# Replacements in a nanobody against an ADF-H domain-containing protein

The target was an ADF-H domain-containing protein.

Target sequence: MSNALYSFSEETLQKLRKFRFGSARSDDVQALIYQIDKTTYEIKLDESAESPITSIEELVEELPDNSPRYVVLSYPITLKDGRKSSPLVLVYWLPPTSTQSLRMLYAAALELIREKAGVSKLIEIDDEEDFEDIEEKVL

Starting nanobody, numbered sequentially along the chain: QVQLQESGGGLVQAGGSLRLSCAVSGITSSIASMYWYRQAPGKQRELVAIITRRGILSYADSAKGRFTISRDNTKNTVYLQMDNLKPEDTAVYYCNAHNPDSFYWGQGTQVTVSS

Computed backbone of the complex, before any changes:
């Protein structure tokens, strides 16, 4: 795969790893929002989103309405048999009002961020209302 | 297993047209966003066109105005109509799908545009 265009800082990679291990031990929703720097093509934490994000409502408030984002989301659930699970998923936020160039930019890096975040499940969301069914989607 | 099979490539003179097909199998009730990539010899693979799950279309600057991506859900097939072809469009064209669990790639189909 040709991923030489995009980059991650060591700090970003360490934060992703720490998030993956830490979220497995938490009973709370946790999320990190990532974006692509249009000039450098660096994939990095969205600095406009204050941490920590600990609810879906907070996450939705931090997502821009006209630009894509990558969200690494840990979503604790209690299964029907009483067992607890904390699925770790990548939410691909892709609002319809995003420009064509941003859709192309983010789509081309999607496989890479999914790999670097260490998650296999992808949930594409393009409307805030789609988060209302998030629990069904993470399963 | 999801499987993707491209077809429709070939040799064509500049200014001509080709329609590529990507037959999709193995996806049950999920609708995946679909992508066309191409890779010319010695160059990196580049994204050409997207059709999202909601049917929103996007194109690379090199393809805009000449290529059209479409989907026929009754045939579970994605198309790339390529018009006004140029020698620089010569490449292997790949379709790509992702769904909640994985990314899937086809084997590719060769497009050669002679001047």
């Amino acid at each position: 795969m040709s991923n030489a265009l995009y980059s991650f800082s060591e700090e970003t990679l360490q934060k992703l790893r720490k998030f993956r291990f830490g979220s497995a031990r938490s009973d709370d929703v946790q999320a990190l929002i990532y974006q692509i720097d249009k000039t450098t093509y660096e994939i990095k934490l969205d600095e406009s989103a204050e941490s920590p994000i600990t609810s879906i409502e907070e996450l939705v408030e931090e997502l821009p309405d006209n630009s894509p984002r990558y969200v690494v989301l840990s979503y604790p659930i209690t299964l029907k048999d009483g067992r607890k699970s904390s699925p770790l998923v990548l939410v691909y936020w892709l609002p319809p009002t995003s420009t064509q160039s941003l859709r192309m930019l983010y789509a081309a890096a999607l496989e890479l961020i999914r790999e670097k975040a260490g998650v296999s499940k992808l949930i594409e969301i393009d409307d805030e209302e789609d988060f209302e069914d998030i629990e069904e989607k993470v399963l | 297993q999801v499987q993707l099979q491209e077809s429709g490539g070939g040799l064509v003179q500049a200014g001509g047209s080709l329609r590529l097909s990507c037959a999709v199998s193995g996806i049950t009730s999920s609708i995946a966003s679909m992508y066309w990539y191409r890779q010319a010899p010695g160059k990196q693979r580049e994204l050409v066109a997207i059709i999202t799950r909601r049917g929103i279309l996007s194109y690379a600057d090199s393809a805009k105005g000449r290529f059209t991506i479409s989907r026929d859900n009754t045939k579970n097939t994605v198309y790339l109509q390529m018009d006004n072809l140029k020698p620089e469009d010569t490449a292997v064209y790949y379709c790509n799908a992702h769904n909640p669990d994985s990314f899937y790639w086809g084997q590719g189909t060769q497009v050669t545009v002679s001047s």

All structures and binding outcomes described here came from computational predictions, and none was measured.

## F to P at position 103

With F to P at position 103, in CDR3, the predicted complex seemed far more loosely bound than that of the starting design. The binder's F103 had rested against L110, E111 and R114 on a target helix, whereas the proline mutant could not be placed reliably on the target. Proline lacks the broad aromatic face and also restricts the backbone, and either change could have caused the loss.

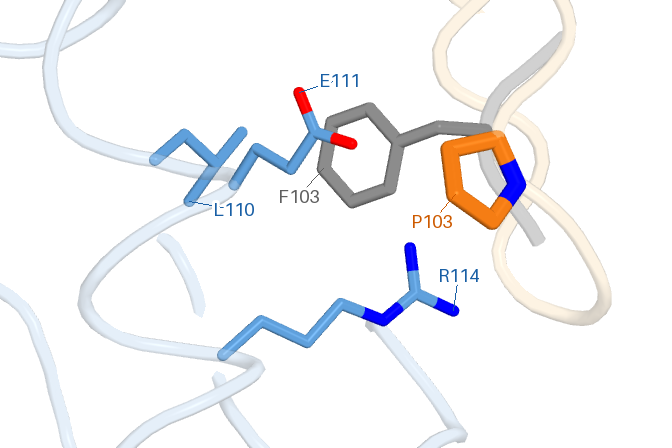
F to P at position 103, overlaid on the earlier design's pose, with the old side chain in gray, the new one in orange and target residues L110, E111 and R114 in blue. Only one of the repeated predictions is pictured each time, with dashes for its possible hydrogen bonds; the text follows the consensus of the predictions, so the two can differ.

## S to Q at position 58 and N to D at position 99

The predicted effect of S to Q at position 58 with N to D at position 99 was strongly negative. In CDR2, S58 had lain against the target's Q100, R103 and M104 and hydrogen-bonded to R103, while N99 in CDR3 had only grazed the target's L122. No dependable binding arrangement emerged, and this mutant alone could not show which replacement was responsible.

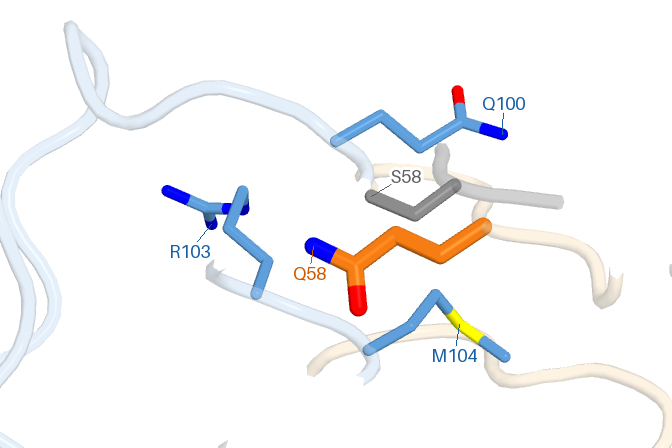
S to Q at position 58, with target residues Q100, R103 and M104.

## S to Q at position 58

For S to Q at position 58 alone, the computed verdict was strongly unfavorable against the starting design. The binder again lacked a well-defined position, so this replacement was sufficient to cause a loss like that of the pair. Serine offers a hydrogen bond close to the backbone, and the longer glutamine probably could not reproduce that fit beside the target's R103 and M104.

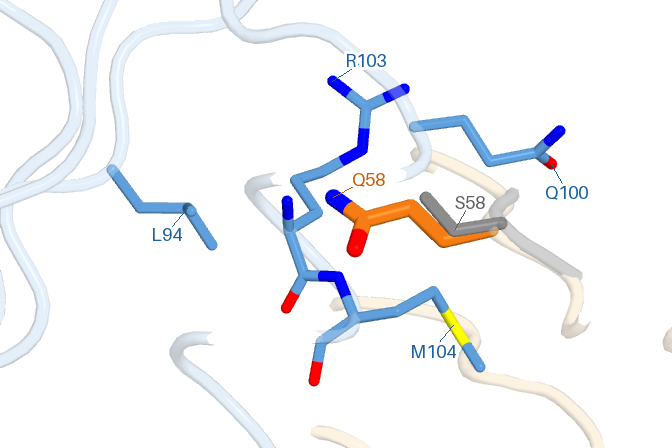
S to Q at position 58, overlaid on the earlier design's pose, with target residues L94, Q100, R103 and M104.

## N to D at position 99

The modelled interaction with the target benefited from N to D at position 99 alone, and this mutant became the best design so far. Where N99 had brushed the target's L122, D99 formed a hydrogen bond through its backbone to the target's R114. Meanwhile, the framework residue Q44 lost its hydrogen bond and packing with the target's S2. A negative charge may have suited the neighborhood of the target's basic R114 and K121, although the aspartate formed no salt bridge.

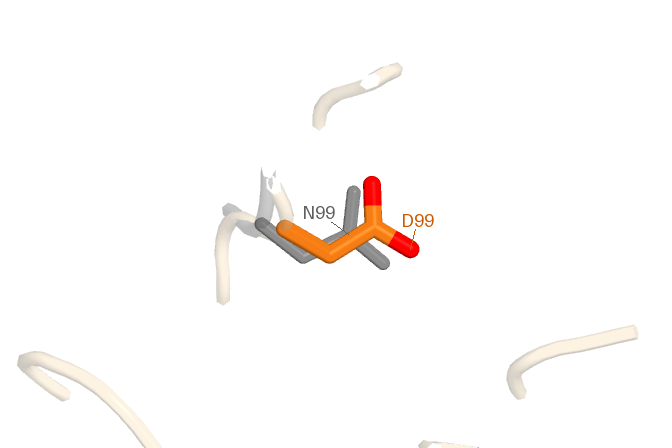
N to D at position 99, with no target residue near enough to be drawn.

## M to E at position 34 and S to A at position 102

Together, M to E at position 34 and S to A at position 102 strengthened predicted binding, and both were carried forward with D99. Position 34, in CDR1, had no consistent target contact before or after, and position 102, in CDR3, remained at the edge of the target's R114.

The differences lay elsewhere. The binder's A32 and F103 gained packing against the target's E124 and L110, respectively, and the backbone hydrogen bond to the target's R114 passed from D99 to D101. This suggested a small adjustment of the loops, which this mutant could not attribute to either replacement.

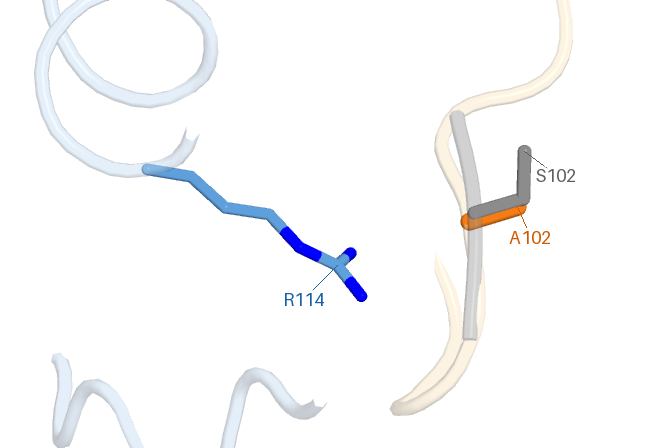
S to A at position 102, with target residue R114.

## H to N at position 98

The model indicated greatly impaired binding for H to N at position 98, relative to the best design so far. H98 in CDR3 had lain against the target's L110 and L122. Asparagine kept no lasting contact, and the binder adopted a different pose. The smaller, polar amide probably could not substitute for a ring against the two leucines.

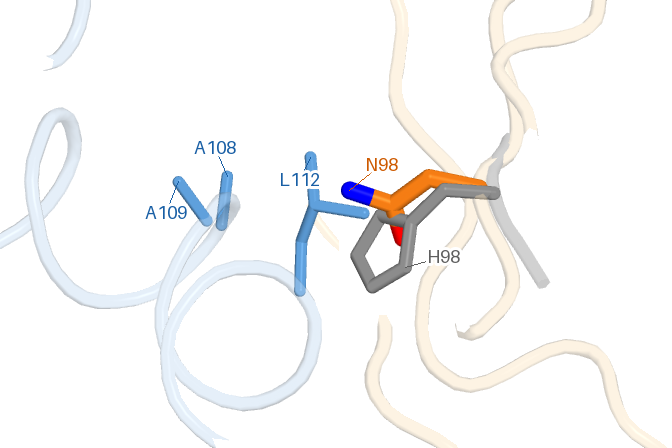
H to N at position 98, with the earlier binder overlaid on the mutant's pose and target residues A108, A109 and L112 drawn.

## R to H at position 54

With R to H at position 54, the modelled complex seemed much more loosely bound. R54 in CDR2 had packed against the target's D126 and formed salt bridges with both D126 and D127, but the mutant's placement was uncertain. Histidine is shorter and mostly uncharged at neutral pH, so it likely lacked both the reach and the charge for this acidic loop.

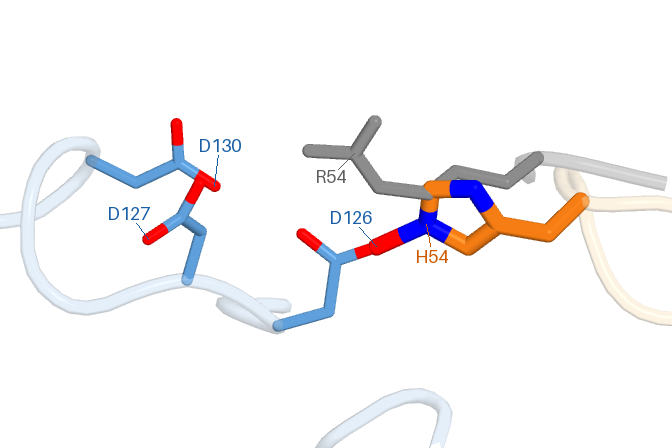
R to H at position 54, with target residues D126, D127 and D130.

## I to W at position 50 and I to Q at position 56

The computed effect of I to W at position 50 with I to Q at position 56, both in CDR2, was strongly negative. I50 had contacted the target's R103 and M104, whereas W50 kept R103 and exchanged M104 for L94 and A107. Q56 retained the isoleucine's contacts with the target's P96 and R103 and added a hydrogen bond to the P96 backbone.

However, the binder's S58 lost its packing against the target's Q100 and R103, and the binder's K64 lost contact with Q100. The bulky tryptophan may have displaced its neighbors, or glutamine may have been too polar for its site, but the two effects were not separated.

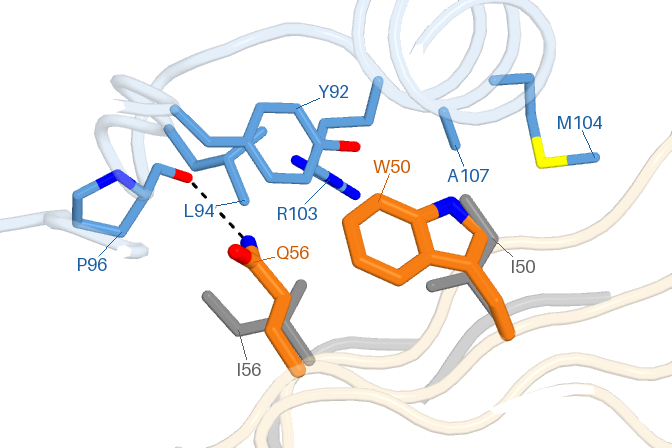
I to W at position 50 and I to Q at position 56, with target residues Y92, L94, P96, R103, M104 and A107.

## A to G at position 32

For A to G at position 32, the predicted verdict was favorable, and the replacement joined the best design so far. A32 in CDR1 had packed against the target's E124, which glycine only skimmed. Packing of the binder's S58 and K64 against the target's R103 and Q100, respectively, also disappeared, so the contacts did not explain the gain. Glycine's backbone freedom may have helped the adjacent S33 settle against the target's E124.

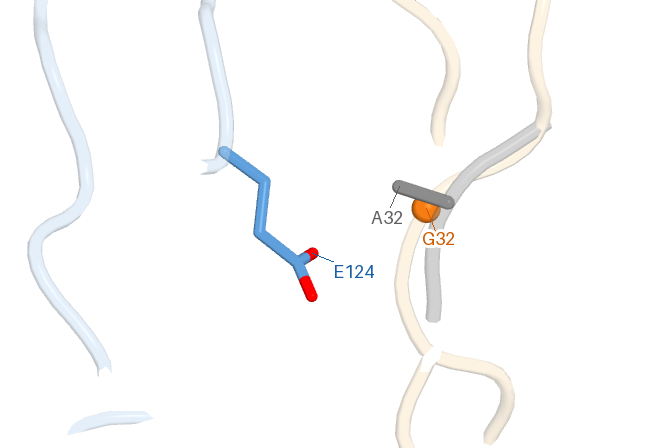
A to G at position 32, with target residue E124.

## R to Y at position 54 and I to F at position 56

With R to Y at position 54 and I to F at position 56, the predicted interaction suffered severely. R54 had paired with the target's D126 and D127, and I56 had sat against its P96 and R103. The mutant yielded no trustworthy pose. Removal of the positive charge was a plausible cause, as with histidine at position 54, although the larger ring at position 56 could also have contributed.

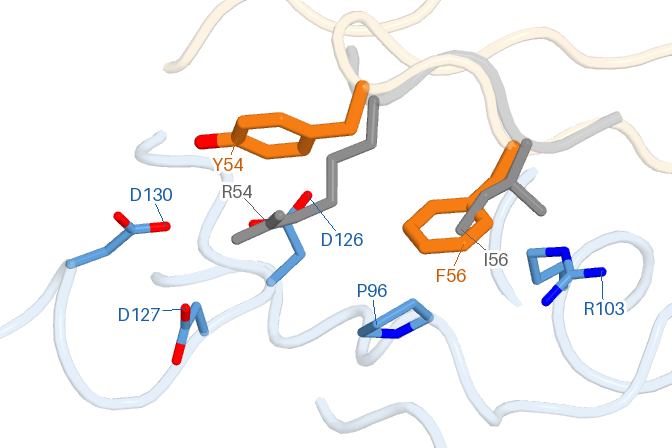
R to Y at position 54 and I to F at position 56, overlaid on the earlier design's pose, with target residues P96, R103, D126, D127 and D130.

## A to S at position 102

A to S at position 102 left predicted binding about as it was, and the best design so far kept its alanine. Both residues made only marginal contact with the target's R114, and the binder's K64 regained contact with the target's Q100. This neutral reversal suggested that the earlier paired gain had owed more to E34, although G32 had been added in between.

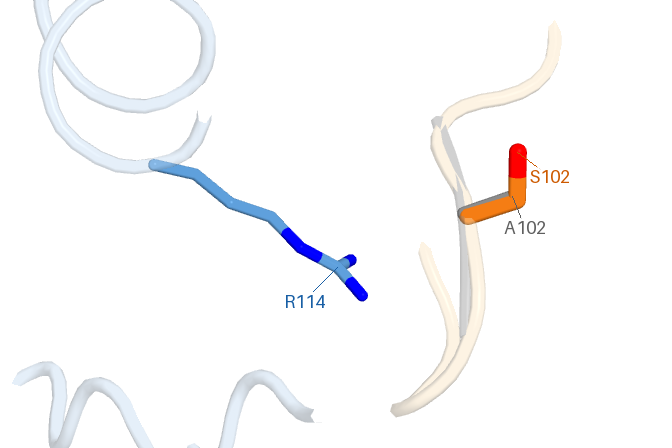
A to S at position 102, with target residue R114.

## S to G at position 33 and I to F at position 56

For S to G at position 33 with I to F at position 56, the model indicated severely impaired binding. S33 in CDR1 had hydrogen-bonded to the target's E124 through both backbone and side chain, and I56 had contacted the target's P96 and R103. The mutant could not be positioned with confidence. Loss of the serine hydroxyl may have mattered, but both mutants containing F56 fared badly, and neither replacement was examined alone.

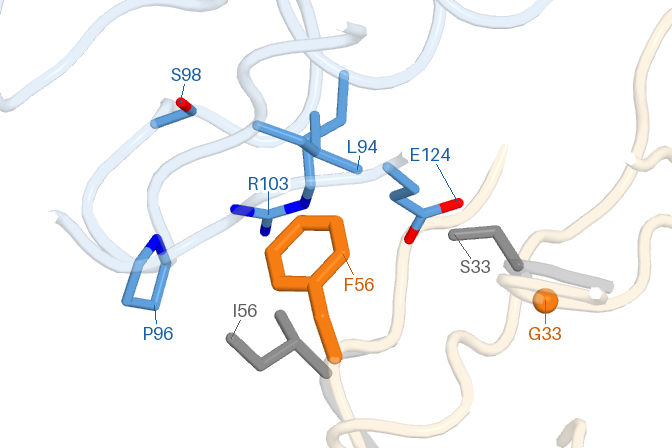
S to G at position 33 and I to F at position 56, overlaid on the earlier design's pose, with target residues L94, P96, S98, R103 and E124.

## S to F at position 58

With S to F at position 58, the predicted complex seemed more loosely bound. Phenylalanine lay against the target's Q100 and R103 but gave up the serine's hydrogen bond to R103 and its contact with M104. The binder's I56 and P100 also lost packing against the target's P96 and K121, respectively. Together with the larger loss for glutamine, this suggested that the site preferred a small hydrogen-bonding side chain.

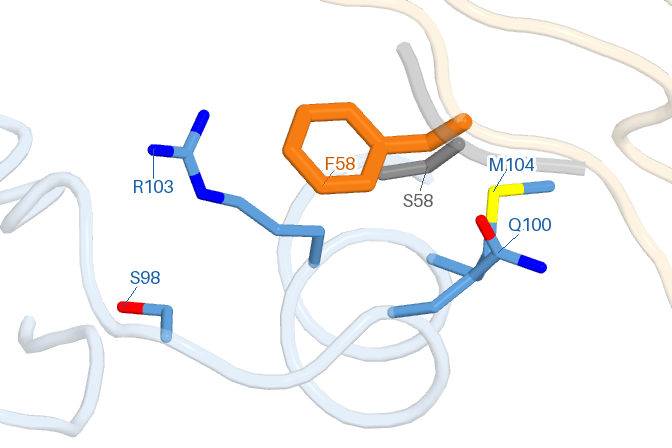
S to F at position 58, with target residues S98, Q100, R103 and M104.

## H to F at position 98

The predicted effect of H to F at position 98 was roughly neutral, and histidine was retained. Phenylalanine preserved the packing against the target's L110 and L122 and also reached its E124. Given the large loss with asparagine, this position appeared to depend on a flat ring more than on histidine's polar nitrogens.

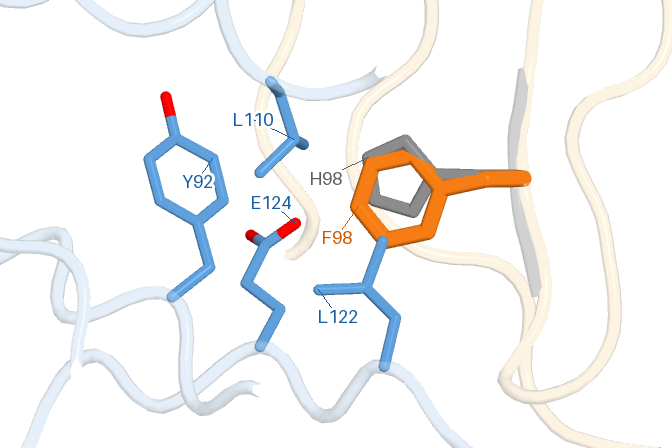
H to F at position 98, with target residues Y92, L110, L122 and E124.

## D to E at position 99 and P to A at position 100

For D to E at position 99 with P to A at position 100, the computed verdict was strongly unfavorable. E99, like D99 in the best design so far, only grazed the target's R114 and L122. A100 kept the proline's backbone hydrogen bonds to those two residues but lost its packing against the target's K121.

The binder's D101 also lost its salt bridge to K121, while H98 gained a hydrogen bond to the target's E124. The rigid proline may have held CDR3 in a shape that engaged the lysine, though a contribution from the longer glutamate could not be excluded.

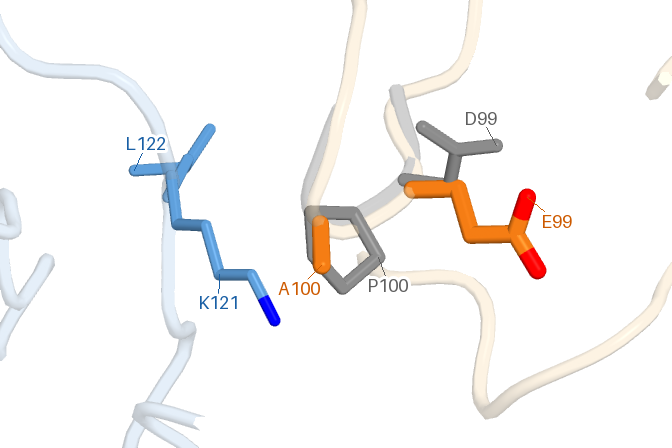
D to E at position 99 and P to A at position 100, with target residues K121 and L122.

## F to W at position 103

F to W at position 103 weakened predicted binding. F103 had contacted the target's L110, E111, R114 and L122, of which tryptophan kept only L110 and E111. The framework residue W105 lost its hydrogen bond to the target's E111, although the binder's S58 regained packing against the target's R103. Since proline had also fared poorly, the site seemed to suit an aromatic ring of phenylalanine's size.

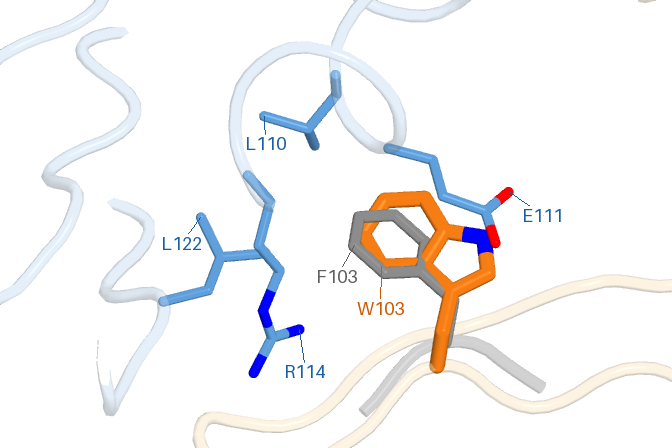
F to W at position 103, with target residues L110, E111, R114 and L122.

## The final design and the target's preferences

The best design overall combined A to G at position 32, M to E at position 34, N to D at position 99 and S to A at position 102. Its predicted binding was far better than that of the starting nanobody, and its interface was modelled with confidence.

Final sequence: QVQLQESGGGLVQAGGSLRLSCAVSGITSSIGSEYWYRQAPGKQRELVAIITRRGILSYADSAKGRFTISRDNTKNTVYLQMDNLKPEDTAVYYCNAHDPDAFYWGQGTQVTVSS

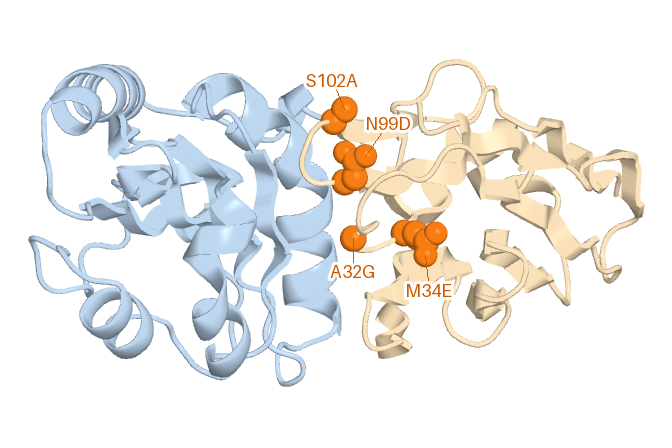
The whole final complex, with the target in pale blue, the binder in pale orange and the side chains that differ from the start as orange spheres.

The predictions favored keeping the main contact residues and adjusting their neighbors, since every retained replacement ended with little or no direct target contact. In CDR2, they favored a long, positive side chain at position 54 for the target's D126 and D127. Against the target's surface formed by P96, Q100, R103 and M104, they favored a small hydroxyl at position 58 and isoleucines at positions 50 and 56. In CDR1, S33 supplied hydrogen bonds to the target's E124. The evidence for positions 33, 50 and 56 came only from double mutants, and the contacts made by the binder's Y35, L47, R53, Y59 and W105 were not tested by replacement.

In CDR3, the predictions favored histidine or phenylalanine at position 98 and phenylalanine at position 103 to cover the target's L110 and L122. They also favored D99 followed by P100 and D101, the latter two engaging the target's R114 and K121. They argued against removing the charge at position 54, enlarging position 58, losing the ring at position 98, or placing proline or tryptophan at position 103. Less certainly, they also disfavored bulky aromatics at positions 50 and 56, glycine at position 33 and loss of the proline at position 100.